# Designing a minibinder for bacterial riboflavin synthase

The target is bacterial riboflavin synthase: MQGHVDGVGEVVRVEREGDHVLLDVRLPRVVRDVTVLHGSIAMGGVSLTVNAMPEPDVAQVALIPYTWEVTNLRDLTPGDGVNLEGDMLGKFVVEYLERTGRGGPRPGE

The starting binder is: GPIKEFESPLIKHELTKDNNIIVTLKPDPDNPDDPLKKYEVLYKFFTDRKDAEEYFDSLLAKIKKYLQ

Modelled complex:
């Protein structure tokens, strides 16, 4: 399932912290539902780790200098859109459970 | 045994002593609409135990949302 865009997030914060840049992105529901703390998330085609979730629908990634310097992420500012792909393991699990389970009234959003 | 685990008819979710997250999807052979035809095993390794535990808990919350 590589290369697929699951949705578009909105950058809500870009902040330098020591040697890292913290990037907080608000997640659309379809991405939020498969985003796992310390799981993977692709932003702008760059595979990253979810460092924190400051709010239930906001994922924070920490960008080391190499990643910042060599990717288009360095151009992002608050208000910008960014293509997102959710955690592959999370996607596989949630999609399986949605298709086989009768767990809840979650599709109503 | 594992550090953390959760098991249901459809899925087993484990955190092992060596910081592996292991998820086993258990298709029901009697359900013709089940998208899986075989057991599937997914795994993710962590170097940090706290990160592994937090991942386990975060994924478990998602699993529980869909099982009931």
């Amino acid at each position: 399932m590589q290369g697929h865009v699951d949705g578009v997030g909105e950058v809500v914060r870009v902040e330098r912290e020591g040697d890292h840049v913290l990037l907080d992105v608000r997640l659309p529901r379809v991405v939020r539902d498969v985003t796992v703390l310390h799981g993977s998330i692709a932003m702008g085609g760059v595979s990253l780790t979810v460092n924190a979730m400051p709010e239930p629908d906001v994922a924070q990634v920490a960008l080391i200098p190499y990643t910042w310097e060599v990717t288009n992420l360095r151009d992002l500012t608050p208000g910008d859109g960014v293509n997102l792909e959710g955690d592959m393991l999370g996607k596989f699990v949630v999609e399986y459970l949605e298709r086989t389970g009768r767990g809840g009234p979650r599709p109503g959003e | 045994g594992p550090i953390k685990e959760f098991e249901s008819p459809l899925i087993k979710h484990e955190l092992t002593k060596d910081n592996n997250i292991i998820v086993t999807l258990k298709p029901d052979p009697d359900n013709p609409d089940d998208p899986l035809k075989k057991y599937e095993v997914l795994y993710k390794f962590f170097t940090d135990r706290k990160d592994a535990e937090e991942y386990f808990d975060s994924l478990l919350a998602k699993i529980k949302k869909y099982l009931q």

All structures and binding changes here are computed predictions, not laboratory measurements.

## The binder's helix and loops

The first design mutates K to I at position 26 and I to M at position 63. Binder K26 only grazes target Y96, while I63 rests against target V93 and L97. Is this variant predicted to outperform the starting binder?

No, it performs about on par, so the starting binder remains the running best. I26 makes a backbone hydrogen bond to Y96 and M63 keeps the same hydrophobic partners, but binder D34 loses its hold on Y96. The gains and losses may cancel.

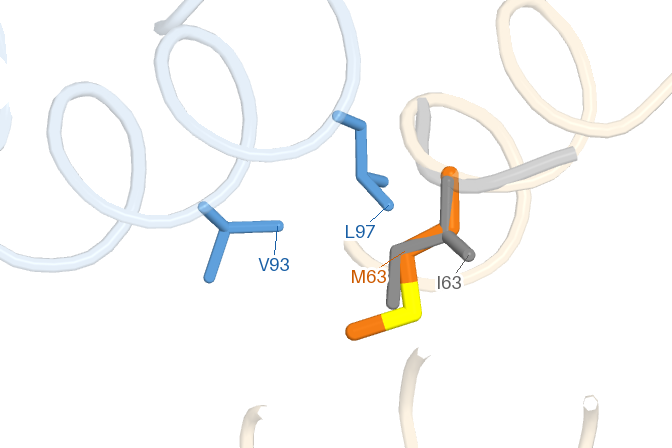
I to M at position 63 is shown with target V93 and L97, with the old side chain gray, the new one orange and target residues blue. These views use one predicted model apiece and draw its polar contacts as dashes; the text follows the consensus of the predictions, so the two can differ.

Binder K65, in the helix, forms a salt bridge with target D33 but also lies near the like charge of target R106. Could K to P at position 65 boost the predicted affinity?

No, binding likely stays level, and the mutation is set aside. P65 makes no lasting target contact, while binder L67 gains one with target L97. Losing an attraction and a repulsion together may cost little.

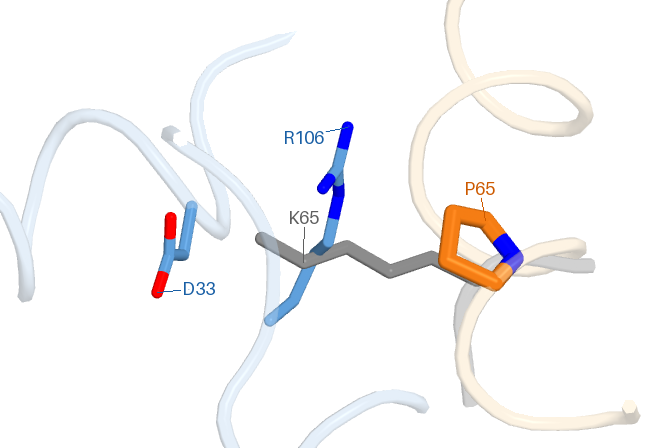
K to P at position 65 is shown with target D33 and R106.

Binder L36 lies against target Y96, and binder S58 touches target V36 and hydrogen bonds to the backbone of target L37. Could L to M at position 36, with S to T at position 58, weaken the modelled interaction?

Unlikely; it should stay similar, and neither mutation is kept. M36 still meets Y96, and T58 touches V36 without the hydrogen bond. Both substitutions are conservative, which may be why the pair is tolerated.

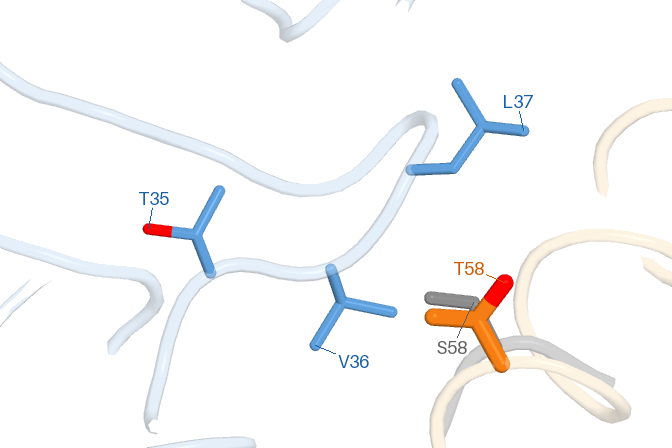
S to T at position 58 is shown with target T35, V36 and L37.

Binder P35 sits in a loop against target Y96 and R99. How does predicted binding shift, if at all, with P to V at position 35?

It hardly shifts, and the running best stands. V35 touches only R99, and binder D34 lets go of Y96, while binder L10 gains a backbone hydrogen bond to it. The contacts around this tyrosine seem able to rearrange at little cost.

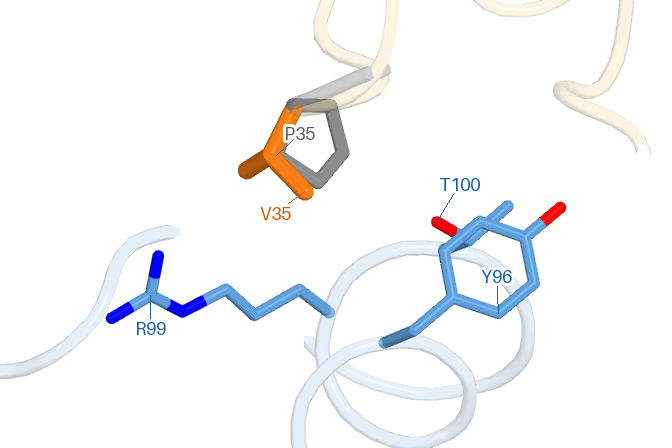
P to V at position 35 is shown with target Y96, R99 and T100.

## The binder's sheet and the ends of its helix

Binder L25, on a strand, contacts target F92 and Y96. Does L to I at position 25 leave the target bound more firmly in the model than the running best does?

No, less firmly, so leucine stays. I25 adds target V93 to those partners, but binder D34 and P35 no longer nestle against Y96. Isoleucine branches close to the backbone, and that shape may suit this spot poorly.

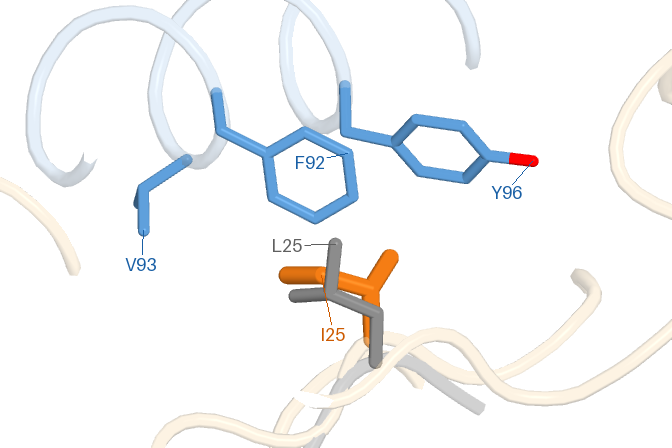
L to I at position 25 is shown with target F92, V93 and Y96.

Binder D51, early in the helix, lies against target H38. Is it correct to say that D to I at position 51 outperforms the running best in predicted binding?

Yes, it does, and this design becomes the running best. I51 touches the same histidine, with no new contacts elsewhere. A nonpolar side chain plausibly covers the ring better than a carboxylate, which is costly to shield from water.

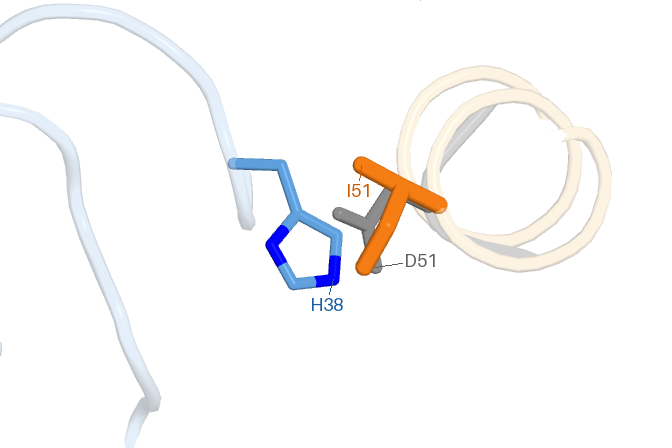
D to I at position 51 is shown with target H38.

The next design mutates F to P at position 45 and Y to R at position 66. Binder F45 has no stable target contact, while Y66 lies against target V94, L97 and E98 and hydrogen bonds to E98. Could the pair boost the predicted affinity?

Yes, it likely does, and both mutations join the running best. R66 keeps those neighbors and forms salt bridges with target D33 and E98, while P45 stays clear of the target. Arginine's long stem and positive tip suit a hydrophobic patch flanked by acids, though neither mutation is tried alone, so the credit cannot be assigned.

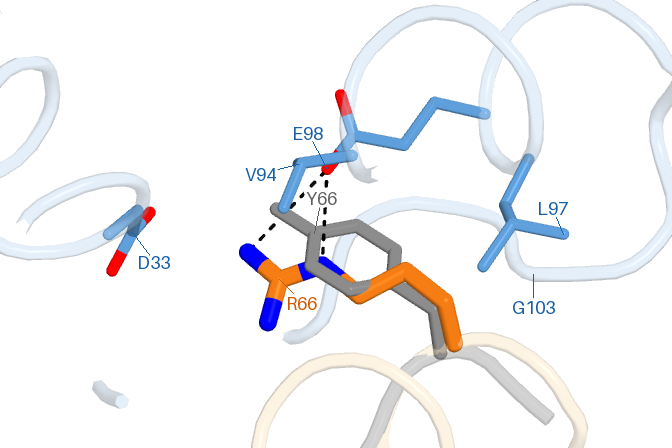
Y to R at position 66 is shown with target D33, V94, L97, E98 and G103.

In this running best, binder L25 contacts target Y96. Could L to F at position 25 weaken the modelled interaction?

Unlikely; it should stay similar, and leucine is retained. F25 reaches target F92, V93 and Y96, while binder D34 loses its contacts with Y96. Like isoleucine, phenylalanine touches more of the target without a predicted gain, so fit may matter more here than reach.

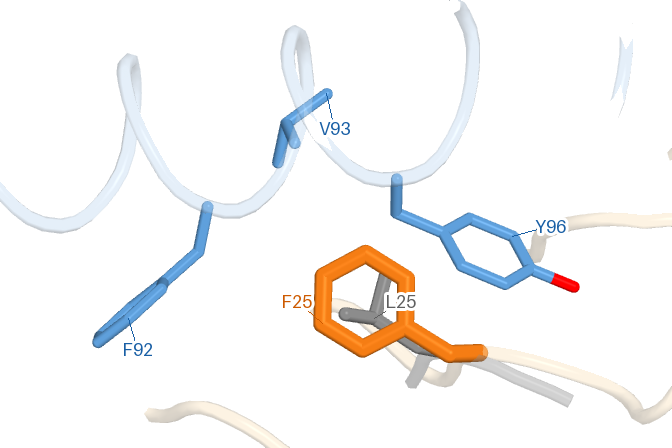
L to F at position 25 is shown with target F92, V93 and Y96.

## Along the target's stretch from R32 to H38

Binder K62 hydrogen bonds to the backbone of target R32, D33 and T35, and lies against target D33 through V36 and V94. Can you tell how predicted binding shifts with K to R at position 62?

It shifts sharply downward, so lysine stays. R62 keeps the hydrogen bonds but packs only against D33, and binder D34 and L42 lose contacts with target Y96 and L89, respectively. The site probably fits lysine's compact tip, whereas arginine's broad, flat one disturbs the surrounding packing.

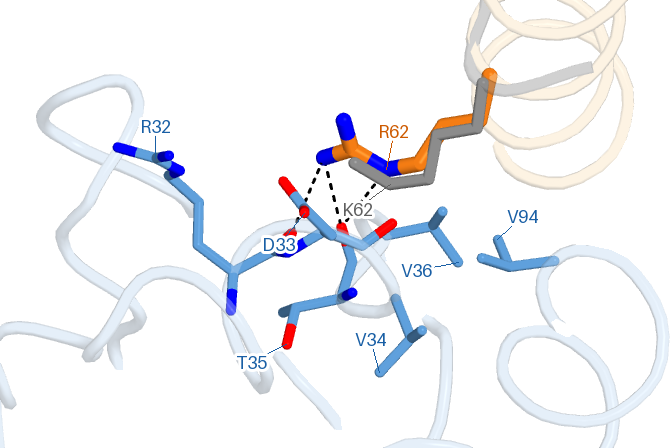
K to R at position 62 is shown with target R32, D33, V34, T35, V36 and V94.

Binder E54 hydrogen bonds to target H38. Does E to Y at position 54 leave the target more firmly bound in the prediction?

No, less firmly, and the mutation is dropped. Y54 leans on H38 without the hydrogen bond, while binder Y55 loses touch with H38 and binder S58 stops packing against target L37. The bulky ring may crowd its neighbors as well as remove a useful polar partner.

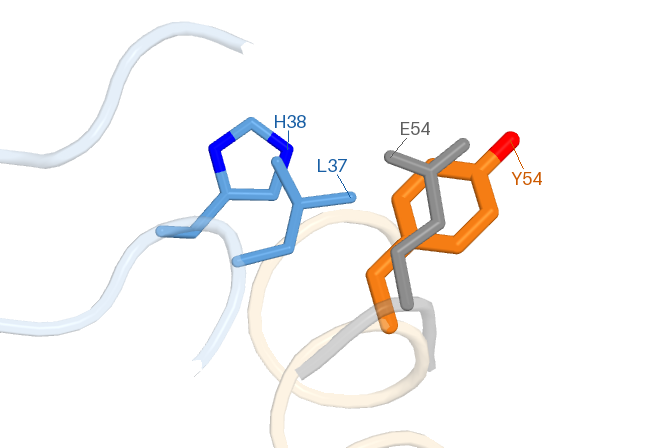
E to Y at position 54 is shown with target L37 and H38.

## The periphery and the hydrophobic contacts

Binder Y39 sits in a loop and has no consistent contact with the target. Is Y to D at position 39 predicted to outperform the running best?

Yes, it outperforms it and becomes the new running best. D39 makes no steady contact either, so the contacts do not explain the gain. An effect on the binder's own loop is one possibility.

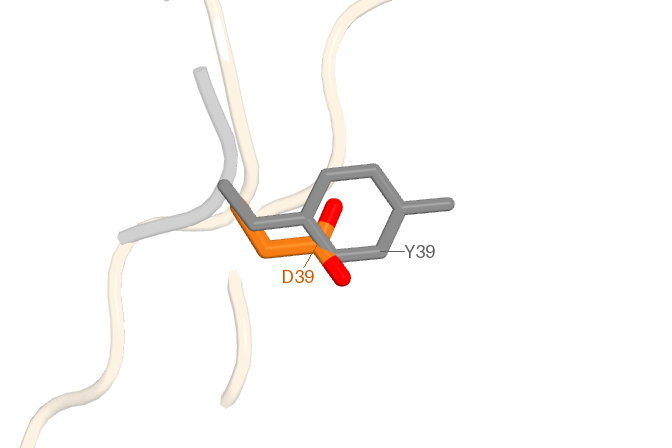
Y to D at position 39 is shown, with no target residue close enough to draw.

Binder L42 rests against target L89 and F92, and binder L67 just brushes target L97. Could L to F at position 42, with L to Y at position 67, boost the predicted affinity?

No, it likely reduces binding, and both leucines stay. F42 keeps the same partners and Y67 settles against L97, but binder K62 loses contacts with target D33, V34 and T35. The added bulk may nudge the helix out of place, though either mutation could be responsible.

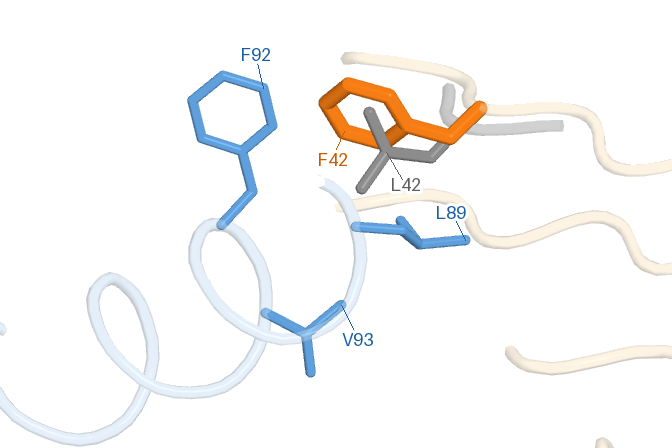
L to F at position 42 is shown with target L89, F92 and V93.

Neither D30 nor E53 of the binder touches the target steadily. Could D to N at position 30, with E to K at position 53, weaken the modelled interaction?

Unlikely; it should stay similar, and the running best is unchanged. Neither new residue engages the target, although binder K62 loses its hydrogen bond to target D33. Charge at these outlying positions seems to matter little, at least in this combination.

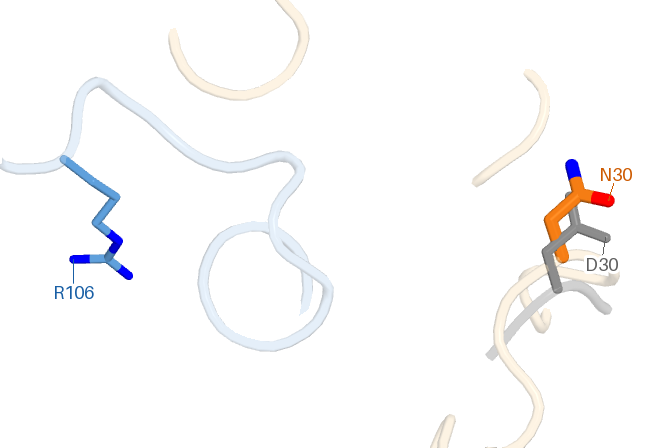
D to N at position 30 is shown with target R106.

Binder L25 now contacts target V93 and Y96, and binder Y55 lies across target V36, H38 and G39. How does predicted binding shift with L to E at position 25 and Y to L at position 55?

It falls steeply, and both mutations are discarded. The model cannot place this binder with confidence, so no new contacts can be described. A charge against a hydrophobic surface and the loss of a broad aromatic ring are both plausible causes, and this design cannot separate them.

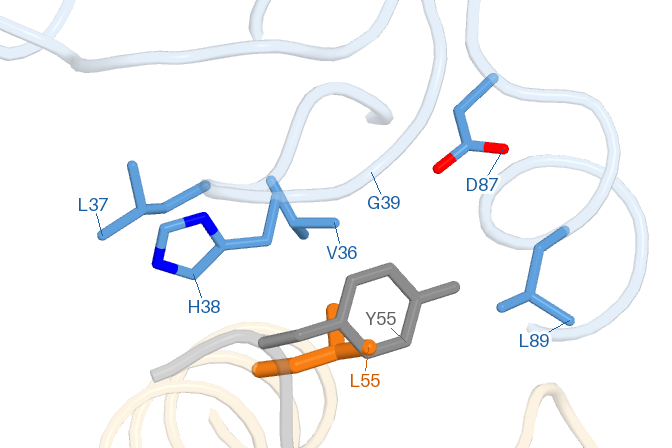
Y to L at position 55 is shown with target V36, L37, H38, G39, D87 and L89.

Binder L10, in a loop, sits against target L97. Does L to F at position 10 give a firmer predicted hold than the running best has?

No, a weaker one, so leucine stays. F10 only skims target Y96 and L97, and binder K65 comes near the like charge of target R32. The rigid ring probably cannot settle where leucine does.

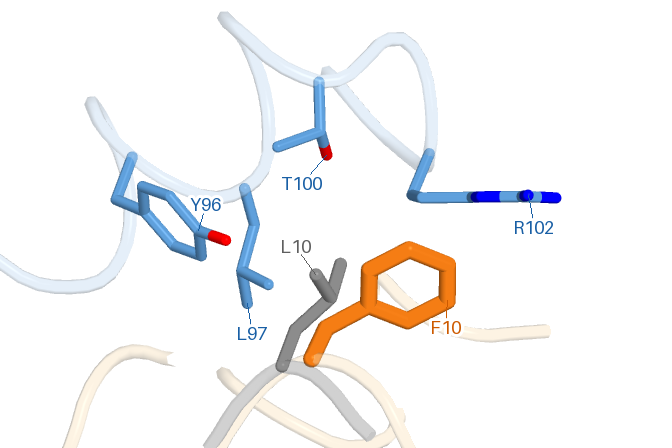
L to F at position 10 is shown with target Y96, L97, T100 and R102.

Binder D28 lightly touches target Y96 and T100, and binder F46 lies against target H38. Is D to K at position 28, with F to A at position 46, predicted to outperform the running best?

No, it underperforms, and neither mutation is kept. K28 hydrogen bonds to the backbone of T100, but A46 no longer reaches H38. Uncovering the histidine may outweigh the new bond, though the two effects are not isolated.

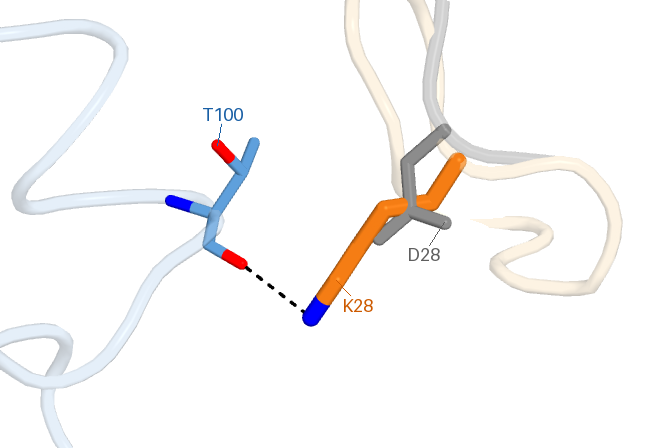
D to K at position 28 is shown with target T100.

## What the target asks of a binder

The best design overall carries Y to D at position 39, F to P at position 45, D to I at position 51 and Y to R at position 66. Its predicted binding is far better than the starting binder's, and its interface is modelled with confidence.

Its sequence is: GPIKEFESPLIKHELTKDNNIIVTLKPDPDNPDDPLKKDEVLYKPFTDRKIAEEYFDSLLAKIKKRLQ

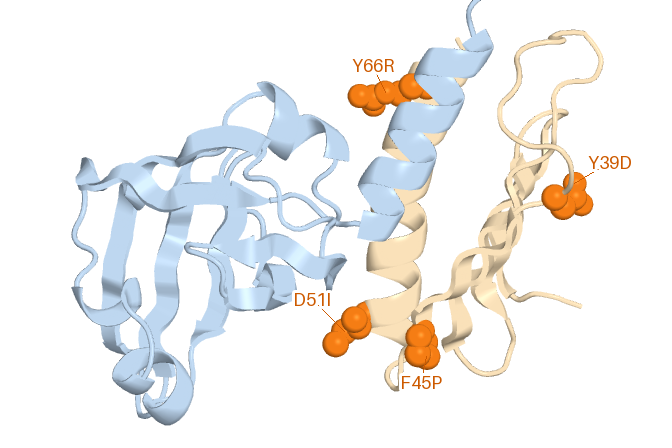
The final complex is shown with the target pale blue, the binder pale orange and the side chains that differ from the start as orange spheres.

The predictions favor aliphatic side chains against the target's helical face from L89 to L97, supplied by binder L10, L25, L36, L42 and I63. Around target H38, they favor nonpolar cover from binder F46, I51 and Y55, with E54 as a hydrogen bond partner. They favor lysine at binder position 62, reaching the target backbone at R32, D33 and T35. The best design also has R66 spanning target D33 and E98, a gain that comes together with P45, and D39, whose benefit is unexplained.

The changes to avoid, by these predictions, are arginine at binder position 62, isoleucine at 25 and aromatic rings at 10 or 54. The pairs F42 with Y67, K28 with A46, and especially E25 with L55 are also disfavored. Preserving the close fit appears to matter more than adding bulk or extra contacts.